# Substitutions in an antibody Fv modelled against ClpS

The target was the bacterial ATP-dependent Clp protease adapter protein ClpS.

Target sequence: MFTVMMHNDDYTTMEFVVEALITVFHKSPTEANRIMLHIHFKGSGMCGIYPYEVAETKVSKVREMSRKEGFPLRCSLEHA

Starting Fv, numbered sequentially along each chain: VH: EVQLQQSGPELVQPGASVKISCKTSGYTITNFRMHWVKQSHGKSLEWIGGIGPYTGTTSYKQSFKDKATLTVDKSSSTAYMELNSLTSEDSAVYYCATIKRPYWGQGTLVTVSA VL: DILLTQSPAILSVSPGERVSFSCRASQSVNIFLHWFQQRINGSPRLLIEYTFHPQSGIPSRFSGSGSGTDFTLTINSVESEDIADYYCQQSSGGTLTFGSGTKLEIK

Computed backbone of the complex, before any changes:
């Protein structure tokens, strides 16, 4: 199982972060806001825990969405 | 320390254009989206538009779409707003600001005299 | 456009009183509602971001609450230095909107 971490940067809007958390990670709006605020204030936040293949697919989807918007948003994988 | 330093006051005639500068220091201008805000005397703040320093992508409030032009010069870390076809309704204080990191310029007074 | 309606236009209170500023959005802005203070001859200063979160250095007497369409800024015990105009601002939907402002007067 792998933890997907999302990292804060100075370019990516927090509105986009919430959209990604809802659409890719299937968070409720309330939980997405909590994770977004954690990323904003603490520098990173946990998006979820998944098997490696699922986690990698979700990271790739976020990367695709970010490229379309021109954001440098970074996700990483860590052993759970 | 991050600072936003705006150009000085402008006294201009109707029909002219003015270009207000907003020089950033203490960070690279490509780090933050720059917003511009109008405040007429005794009135509320009004968002004009914003420009993304990384992509140069602009967004404008509809009412300012034909009035304002936002640009960025990355080499000098300076954002600009040009206001065209000035009328007395354009007399105001204009601010540059970053919102995600909340830095505001000191404001630039534009006075359009008849 | 998302409209932000602030009420009342003027609040007149005595030092030490609790005061609340109201901001209503024409549609939901989630928690993307922020509060600014502007003293006479000053630039706007961010007080509260994302509805609830005070900026560093903001006195603890300031707090924010609300969600969706109804938002409140509260000063628990007003001090003379709090004389200013107060604005709400939304960042939802890719555009920014400011409210009309509420002027705080003391005495």
């Amino acid at each position: 199982m792998f933890t997907v971490m999302m990292h804060n940067d100075d370019y990516t809007t927090m509105e986009f972060v919430v959209e990604a958390l809802i659409t890719v990670f299937h968070k409720s709006p309330t939980e997405a806001n909590r994770i977004m605020l954690h990323i904003h204030f603490k520098g990173s936040g946990m998006c979820g825990i998944y098997p490696y293949e699922v986690a990698e697919t979700k990271v790739s989807k976020v990367r695709e969405m970010s490229r379309k918007e021109g954001f440098p948003l970074r996700c990483s994988l860590e052993h759970a | 320390e991050v600072q936003l330093q705006q150009s000085g006051p402008e006294l201009v005639q109707p029909g002219a254009s003015v270009k207000i500068s907003c020089k950033t220091s203490g960070y690279t201008i490509t780090n933050f989206r720059m917003h511009w805000v109008k405040q007429s005397h005794g009135k509320s703040l009004e968002w004009i538009g914003g420009i993304g320093p990384y992509t140069g992508t602009t967004s404008y409030k509809q009412s300012f779409k034909d009035k304002a032009t936002l640009t960025v010069d990355k080499s000098s870390s300076t954002a600009y707003m040009e206001l065209n076809s000035l009328t007395s309704e354009d007399s105001a204080v204009y601010y540059c600001a970053t919102i995600k990191r909340p830095y505001w310029g000191q404001g630039t007074l534009v006075t359009v005299s008849a | 456009d998302i409209l932000l309606t602030q009420s009342p236009a003027i609040l007149s209170v005595s030092p030490g009183e609790r005061v609340s500023f109201s901001c209503r959005a024409s549609q939901s802005v989630n928690i993307f509602l922020h509060w600014f203070q502007q003293r006479i001859n000053g630039s706007p200063r961010l007080l509260i971001e994302y509805t609830f979160h005070p900026q560093s250095g903001i006195p603890s007497r300031f707090s924010g609450s609300g969600s969706g369409t109804d938002f409140t800024l509260t000063i628990n015990s007003v001090e003379s230095e709090d004389i200013a105009d107060y604005y709400c601002q939304q960042s939802s939907g890719g555009t920014l909107t400011f409210g009309s402002g509420t002027k705080l007067e003391i005495k």

All structures and effects on binding were computed predictions, and none was measured.

## Heavy-chain p.Asn31Asp and p.Lys100Asp

The predicted outcome of combining heavy-chain p.Asn31Asp and p.Lys100Asp was a large loss of binding relative to the parent, meaning the best design so far, here the starting Fv. In that design, Asn31 in CDR-H1 only grazed target Asp10 and Tyr11, while Lys100 in CDR-H3 hydrogen-bonded to the backbone of target Asp9 and Thr12. The variant could not be placed reliably on the target. Adding carboxylates beside an already acidic loop probably caused repulsion, although this pairing could not apportion the loss. Neither substitution was kept.

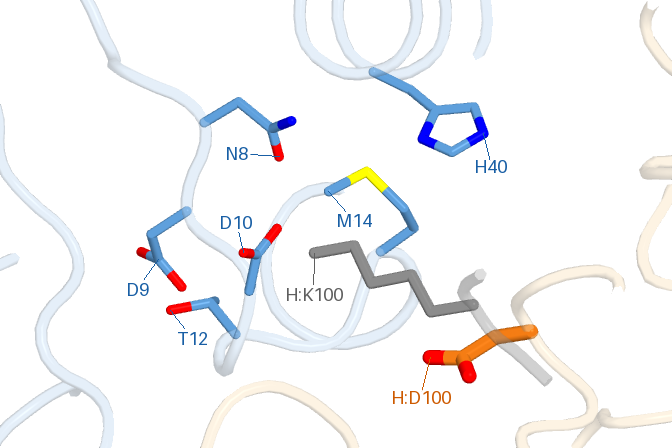
Heavy-chain p.Lys100Asp is overlaid on the parent's pose, with the old side chain in gray, the new one in orange, and target residues including Asp9, Asp10 and Thr12 in blue. Throughout, dashed lines are the polar contacts of just the one model drawn; the discussion ignores those that don't recur across predictions.

## Light-chain p.Phe32Tyr

The light-chain p.Phe32Tyr variant's predicted affinity decreased sharply, and the parent was retained. Phe32 in CDR-L1 had rested against Glu15 and Val18 on a target helix, whereas the variant had no dependable binding geometry. Tyrosine differs only by a hydroxyl at the ring tip, which suggested that the site lacked either room or a hydrogen-bond partner for that group.

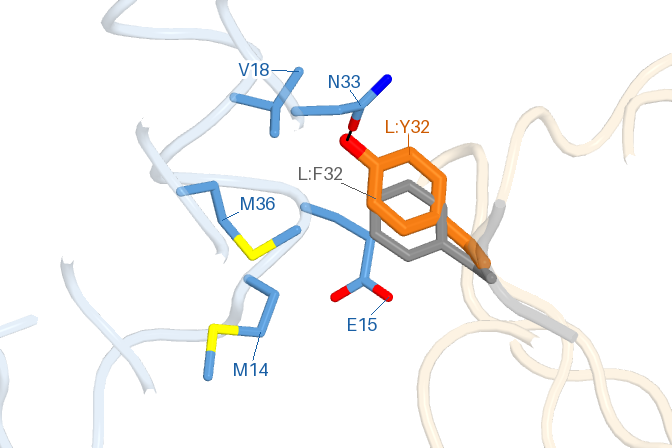
Light-chain p.Phe32Tyr is shown with target Met14, Glu15, Val18, Asn33 and Met36.

## Heavy-chain p.Asn31Ser

Following heavy-chain p.Asn31Ser, modelled affinity was maintained at about the parent's level. Serine, like asparagine, only brushed target Asp10 and Tyr11, so the choice between these small, neutral side chains appeared to matter little. The substitution was not carried forward.

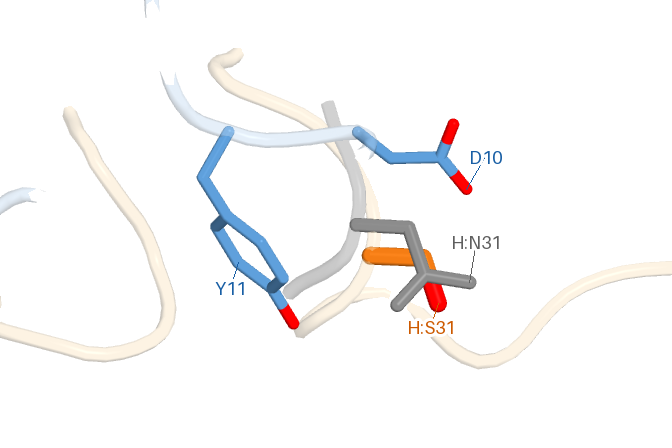
Heavy-chain p.Asn31Ser is shown beside target Asp10 and Tyr11.

## Heavy-chain p.Lys100Asp

On its own, heavy-chain p.Lys100Asp resulted in a large loss of predicted binding and was discarded. No credible complex emerged, so this substitution was enough to disrupt the model without any change at heavy-chain position 31. Lysine can donate hydrogen bonds to the backbone carbonyls of target Asp9 and Thr12 while complementing the loop's negative charge. The shorter, acidic aspartate presumably did neither.

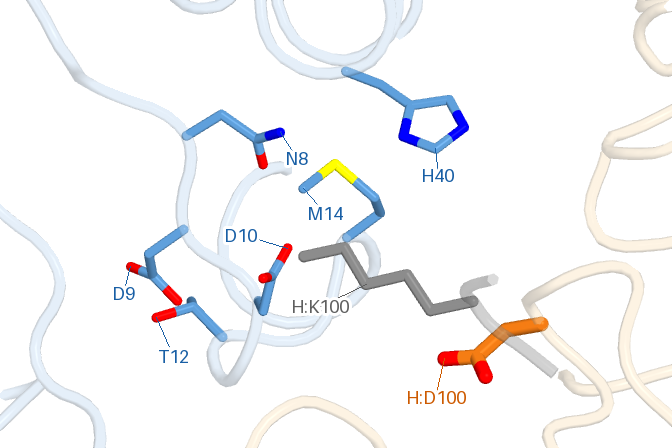
Heavy-chain p.Lys100Asp is overlaid on the parent's pose near target Asn8, Asp9, Asp10 and Thr12.

## Light-chain p.Ser91Lys

The light-chain p.Ser91Lys variant's computed affinity fell steeply, leaving the parent in place. Ser91 in CDR-L3 had hydrogen-bonded to target Glu15, and with lysine the Fv's position became uncertain. Although lysine could in principle pair with glutamate, its long side chain probably did not fit a space suited to a short hydroxyl-bearing one.

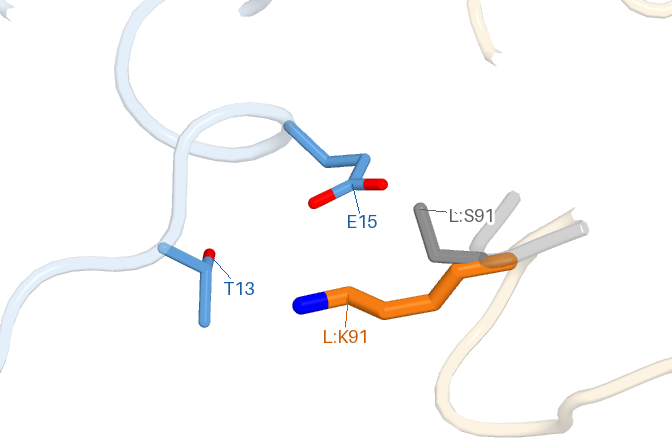
Light-chain p.Ser91Lys is shown with target Thr13 and Glu15.

## Heavy-chain p.Lys100His and light-chain p.Phe32Asn

Following heavy-chain p.Lys100His with light-chain p.Phe32Asn, predicted affinity dropped far below the parent's, and both were set aside. The variant gave no trustworthy structure of the complex. Histidine, shorter than lysine and mostly neutral, may have failed to reach the backbone of target Asp9 and Thr12, while asparagine offered little nonpolar surface to target Glu15 and Val18. Either substitution, or both, could have caused the loss.

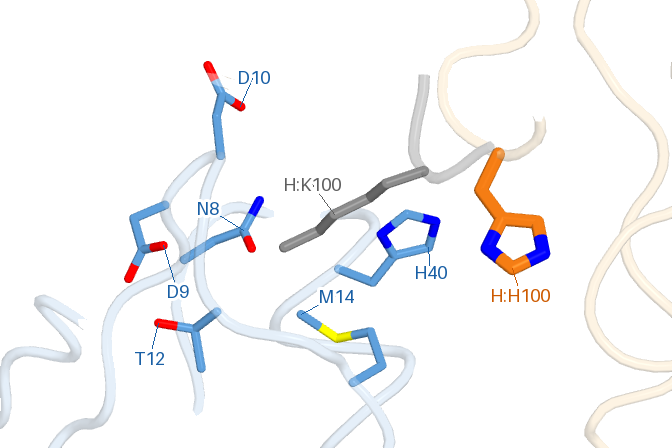
Heavy-chain p.Lys100His is overlaid on the parent's pose near target Asp9, Asp10 and Thr12.

## Heavy-chain p.Phe32His

The outcome of heavy-chain p.Phe32His was no real change in predicted binding. At this CDR-H1 position, histidine lay against target Asp10 as phenylalanine had, suggesting that either flat ring could supply the contact. The parent kept its phenylalanine.

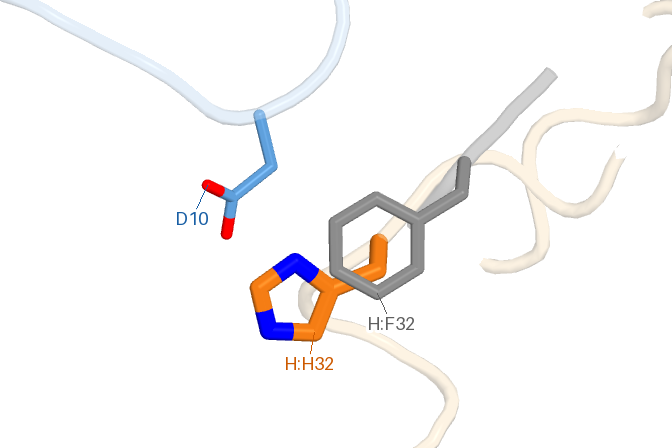
Heavy-chain p.Phe32His is shown beside target Asp10.

## Heavy-chain p.Thr57Lys

The heavy-chain p.Thr57Lys variant's predicted affinity increased. Thr57 in CDR-H2 had made no consistent contact with the target, whereas lysine formed a salt bridge with Glu69 on a target helix. Its length and positive charge apparently recruited an acidic residue beyond threonine's reach. This variant became the parent.

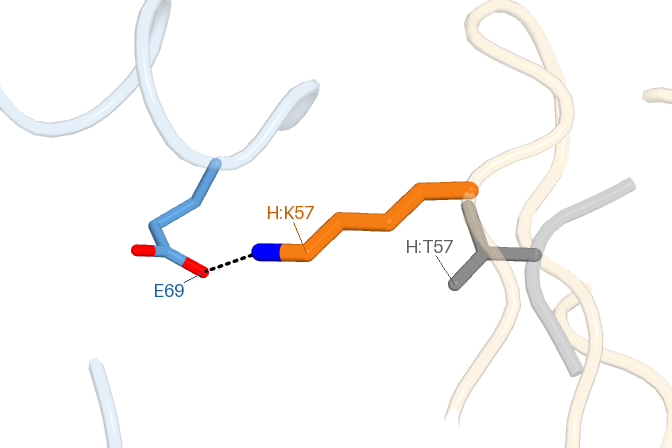
Heavy-chain p.Thr57Lys is shown with target Glu69.

## Light-chain p.Phe32Trp

With the new parent as reference, modelled affinity decreased greatly after light-chain p.Phe32Trp, which was not kept. The parent's phenylalanine nestled against target Met14, Glu15 and Val18, but the variant found no convincing placement. Tryptophan is also aromatic and largely nonpolar, so its extra bulk was the likely problem, consistent with the tyrosine result.

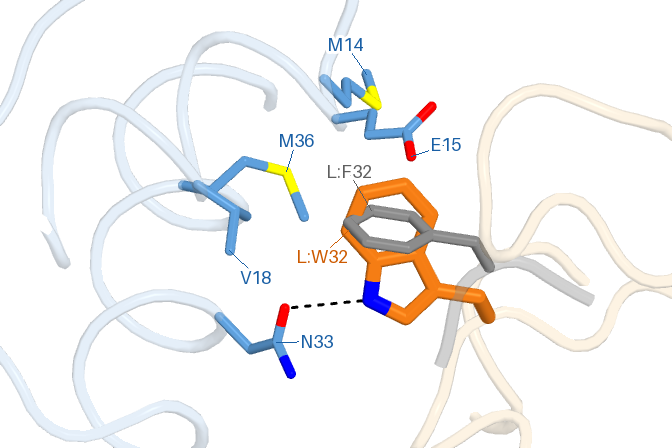
Light-chain p.Phe32Trp is shown with target Met14, Glu15, Val18, Asn33 and Met36.

## Heavy-chain p.Ile99Gln

Heavy-chain p.Ile99Gln produced a gain in predicted binding and was carried forward. Ile99 in CDR-H3 had lacked a stable target contact, while glutamine lay against target Thr13 and hydrogen-bonded to target Glu15. Its amide plausibly suited this polar patch better than a branched hydrocarbon did. Elsewhere, light-chain Glu49 gained packing against target His40 and light-chain Phe32 lost its contact with target Met14, so the effect may not have been purely local.

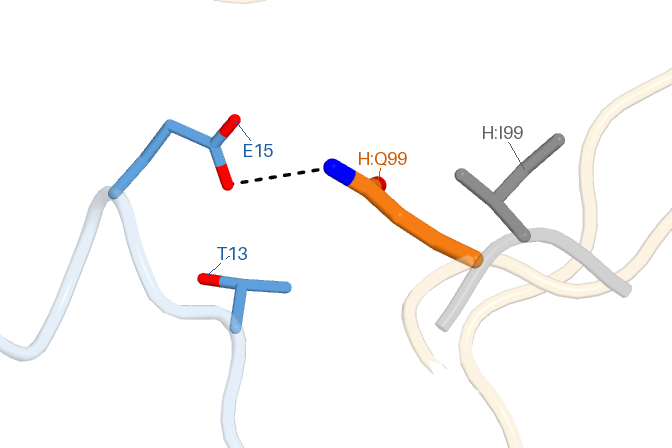
Heavy-chain p.Ile99Gln is shown with target Thr13 and Glu15.

## Heavy-chain p.Phe32Arg

The heavy-chain p.Phe32Arg variant's computed affinity rose, and it became the parent. Just before this substitution, the phenylalanine had leaned on target Tyr11. Arginine instead lay along target Asp10 and formed a salt bridge with it, supplying a full positive charge that histidine had probably lacked.

The contacts around target Tyr11 also reorganized. Heavy-chain Asn31 exchanged packing against it for a hydrogen bond between their backbones, heavy-chain Arg33 settled against it, and the backbone of heavy-chain Gly52 hydrogen-bonded to it. These shifts may have contributed to the gain.

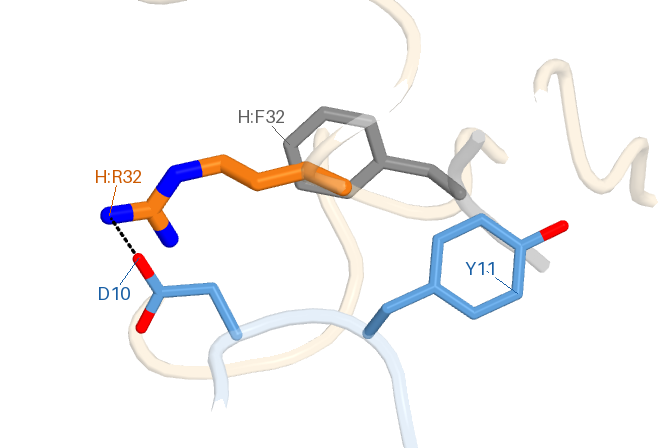
Heavy-chain p.Phe32Arg is shown with target Asp10 and Tyr11.

## Heavy-chain p.Thr55Ile and light-chain p.Phe32Tyr

Following heavy-chain p.Thr55Ile with light-chain p.Phe32Tyr, expected affinity was far lower than the parent's, and neither was retained. Heavy-chain Thr55 in CDR-H2 had touched target Gly70, and light-chain Phe32 had sat among target Met14, Glu15, Val18 and Met36. The variant's binding mode was unresolved. The tyrosine had been severely unfavorable alone and could have explained this result too, leaving the isoleucine's effect unknown.

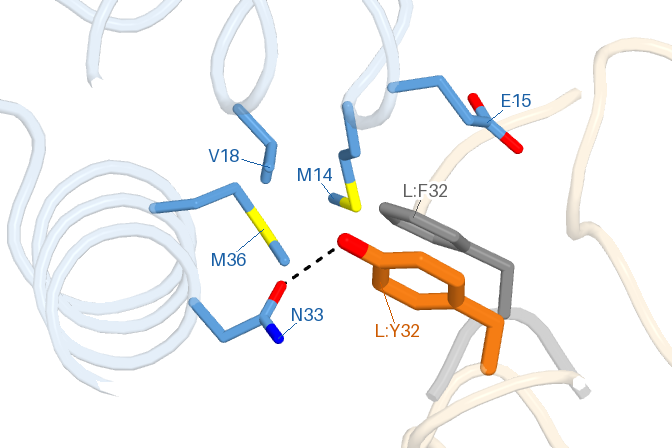
Light-chain p.Phe32Tyr is shown among target Met14, Glu15, Val18, Asn33 and Met36.

## Light-chain p.Phe32Asp

The predicted outcome of light-chain p.Phe32Asp was a large loss of binding, so the parent stood. No reliable complex was obtained. Aspartate removed the ring and would have brought a negative charge beside target Glu15 and the nonpolar target residues Met14, Val18 and Met36. Taken together, the variants at this position implied a need for both phenylalanine's size and its hydrophobicity.

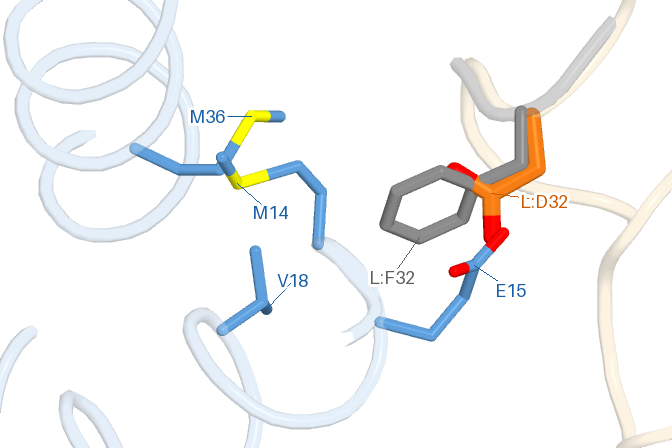
Light-chain p.Phe32Asp is overlaid on the parent's pose with target Met14, Glu15, Val18 and Met36.

## Heavy-chain p.Arg33Pro

The heavy-chain p.Arg33Pro variant's predicted affinity decreased, and the substitution was dropped. Arg33 in CDR-H1 had rested on target Tyr11, whereas proline contacted target Thr13. Heavy-chain Asn31 and Gly52 lost their backbone hydrogen bonds to target Tyr11, with Asn31 reverting to simple packing, and heavy-chain Lys100 lost contact with target Met14. Proline restricts the backbone and lacks an amide hydrogen, so it may have reshaped the loop as well as removing arginine's contact.

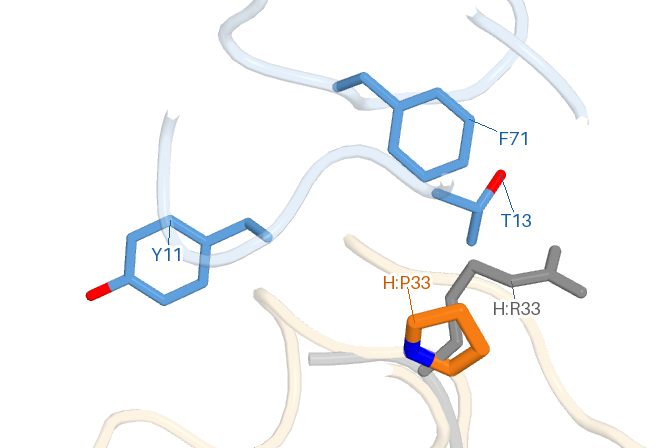
Heavy-chain p.Arg33Pro is shown with the parent overlaid on the variant's pose, beside target Tyr11, Thr13 and Phe71.

## Heavy-chain p.Tyr54Arg and light-chain p.His53Tyr

Following heavy-chain p.Tyr54Arg with light-chain p.His53Tyr, modelled affinity increased over the parent's, and both were kept. Heavy-chain Tyr54 in CDR-H2 had lain against target Tyr11. Arginine preserved that contact, hydrogen-bonded to the same residue through its own backbone, and reached a second target loop, where it touched Pro72 and hydrogen-bonded to the Gly70 backbone.

In CDR-L2, light-chain Tyr53 covered target Leu37 and Phe41 as histidine had, while light-chain Tyr50 lost contact with target Met36. The new contacts belonged to the arginine, but a larger ring might also have suited the nonpolar helix surface, and neither substitution was tested alone.

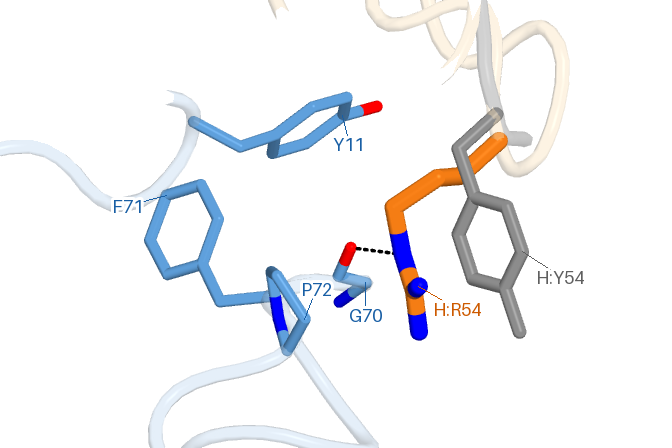
Heavy-chain p.Tyr54Arg is shown with target Tyr11, Gly70, Phe71 and Pro72.

## The resulting design

The best design overall carried heavy-chain p.Phe32Arg, p.Tyr54Arg, p.Thr57Lys and p.Ile99Gln, together with light-chain p.His53Tyr. Its predicted binding was far better than that of the starting Fv, and its interface was modelled with confidence.

Final sequences: VH: EVQLQQSGPELVQPGASVKISCKTSGYTITNRRMHWVKQSHGKSLEWIGGIGPRTGKTSYKQSFKDKATLTVDKSSSTAYMELNSLTSEDSAVYYCATQKRPYWGQGTLVTVSA VL: DILLTQSPAILSVSPGERVSFSCRASQSVNIFLHWFQQRINGSPRLLIEYTFYPQSGIPSRFSGSGSGTDFTLTINSVESEDIADYYCQQSSGGTLTFGSGTKLEIK

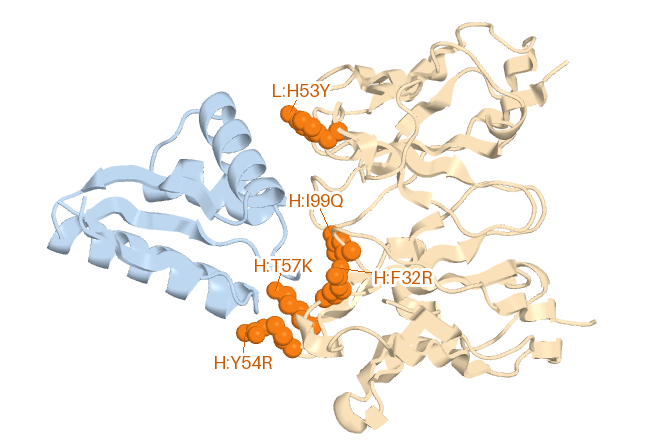
The whole final complex is shown with the target in pale blue, the Fv in pale orange, and side chains that differ from the start as orange spheres.

## What the predictions favored against ClpS

Along the target loop from Asp9 to Thr13, the predictions favored long, positively charged heavy-chain side chains: Lys100 bonded to the backbone, Arg32 paired with target Asp10, and Arg33 lay against target Tyr11. That tyrosine was also held by heavy-chain Asn31, Gly52, Pro53 and Arg54. Heavy-chain Lys57 extended the charge complementarity to target Glu69. A polar glutamine was preferred to isoleucine at heavy-chain position 99, although its contacts did not persist in the final model.

On the target helices, the favored design relied on light-chain aromatic rings, with Phe32 against target Met14, Glu15, Val18 and Met36, and with Tyr50 and Tyr53 around target Leu37. Light-chain Asn30, Glu49 and Ser91 hydrogen-bonded to target Asn33, His40 and Glu15, respectively, though of these polar positions only Ser91 was varied.

The predictions argued against an acid at heavy-chain position 100, proline at heavy-chain position 33, and larger or more polar replacements for light-chain Phe32. They also disfavored lysine at light-chain position 91, so added positive charge seemed useful only where the side chain had room to reach its partner.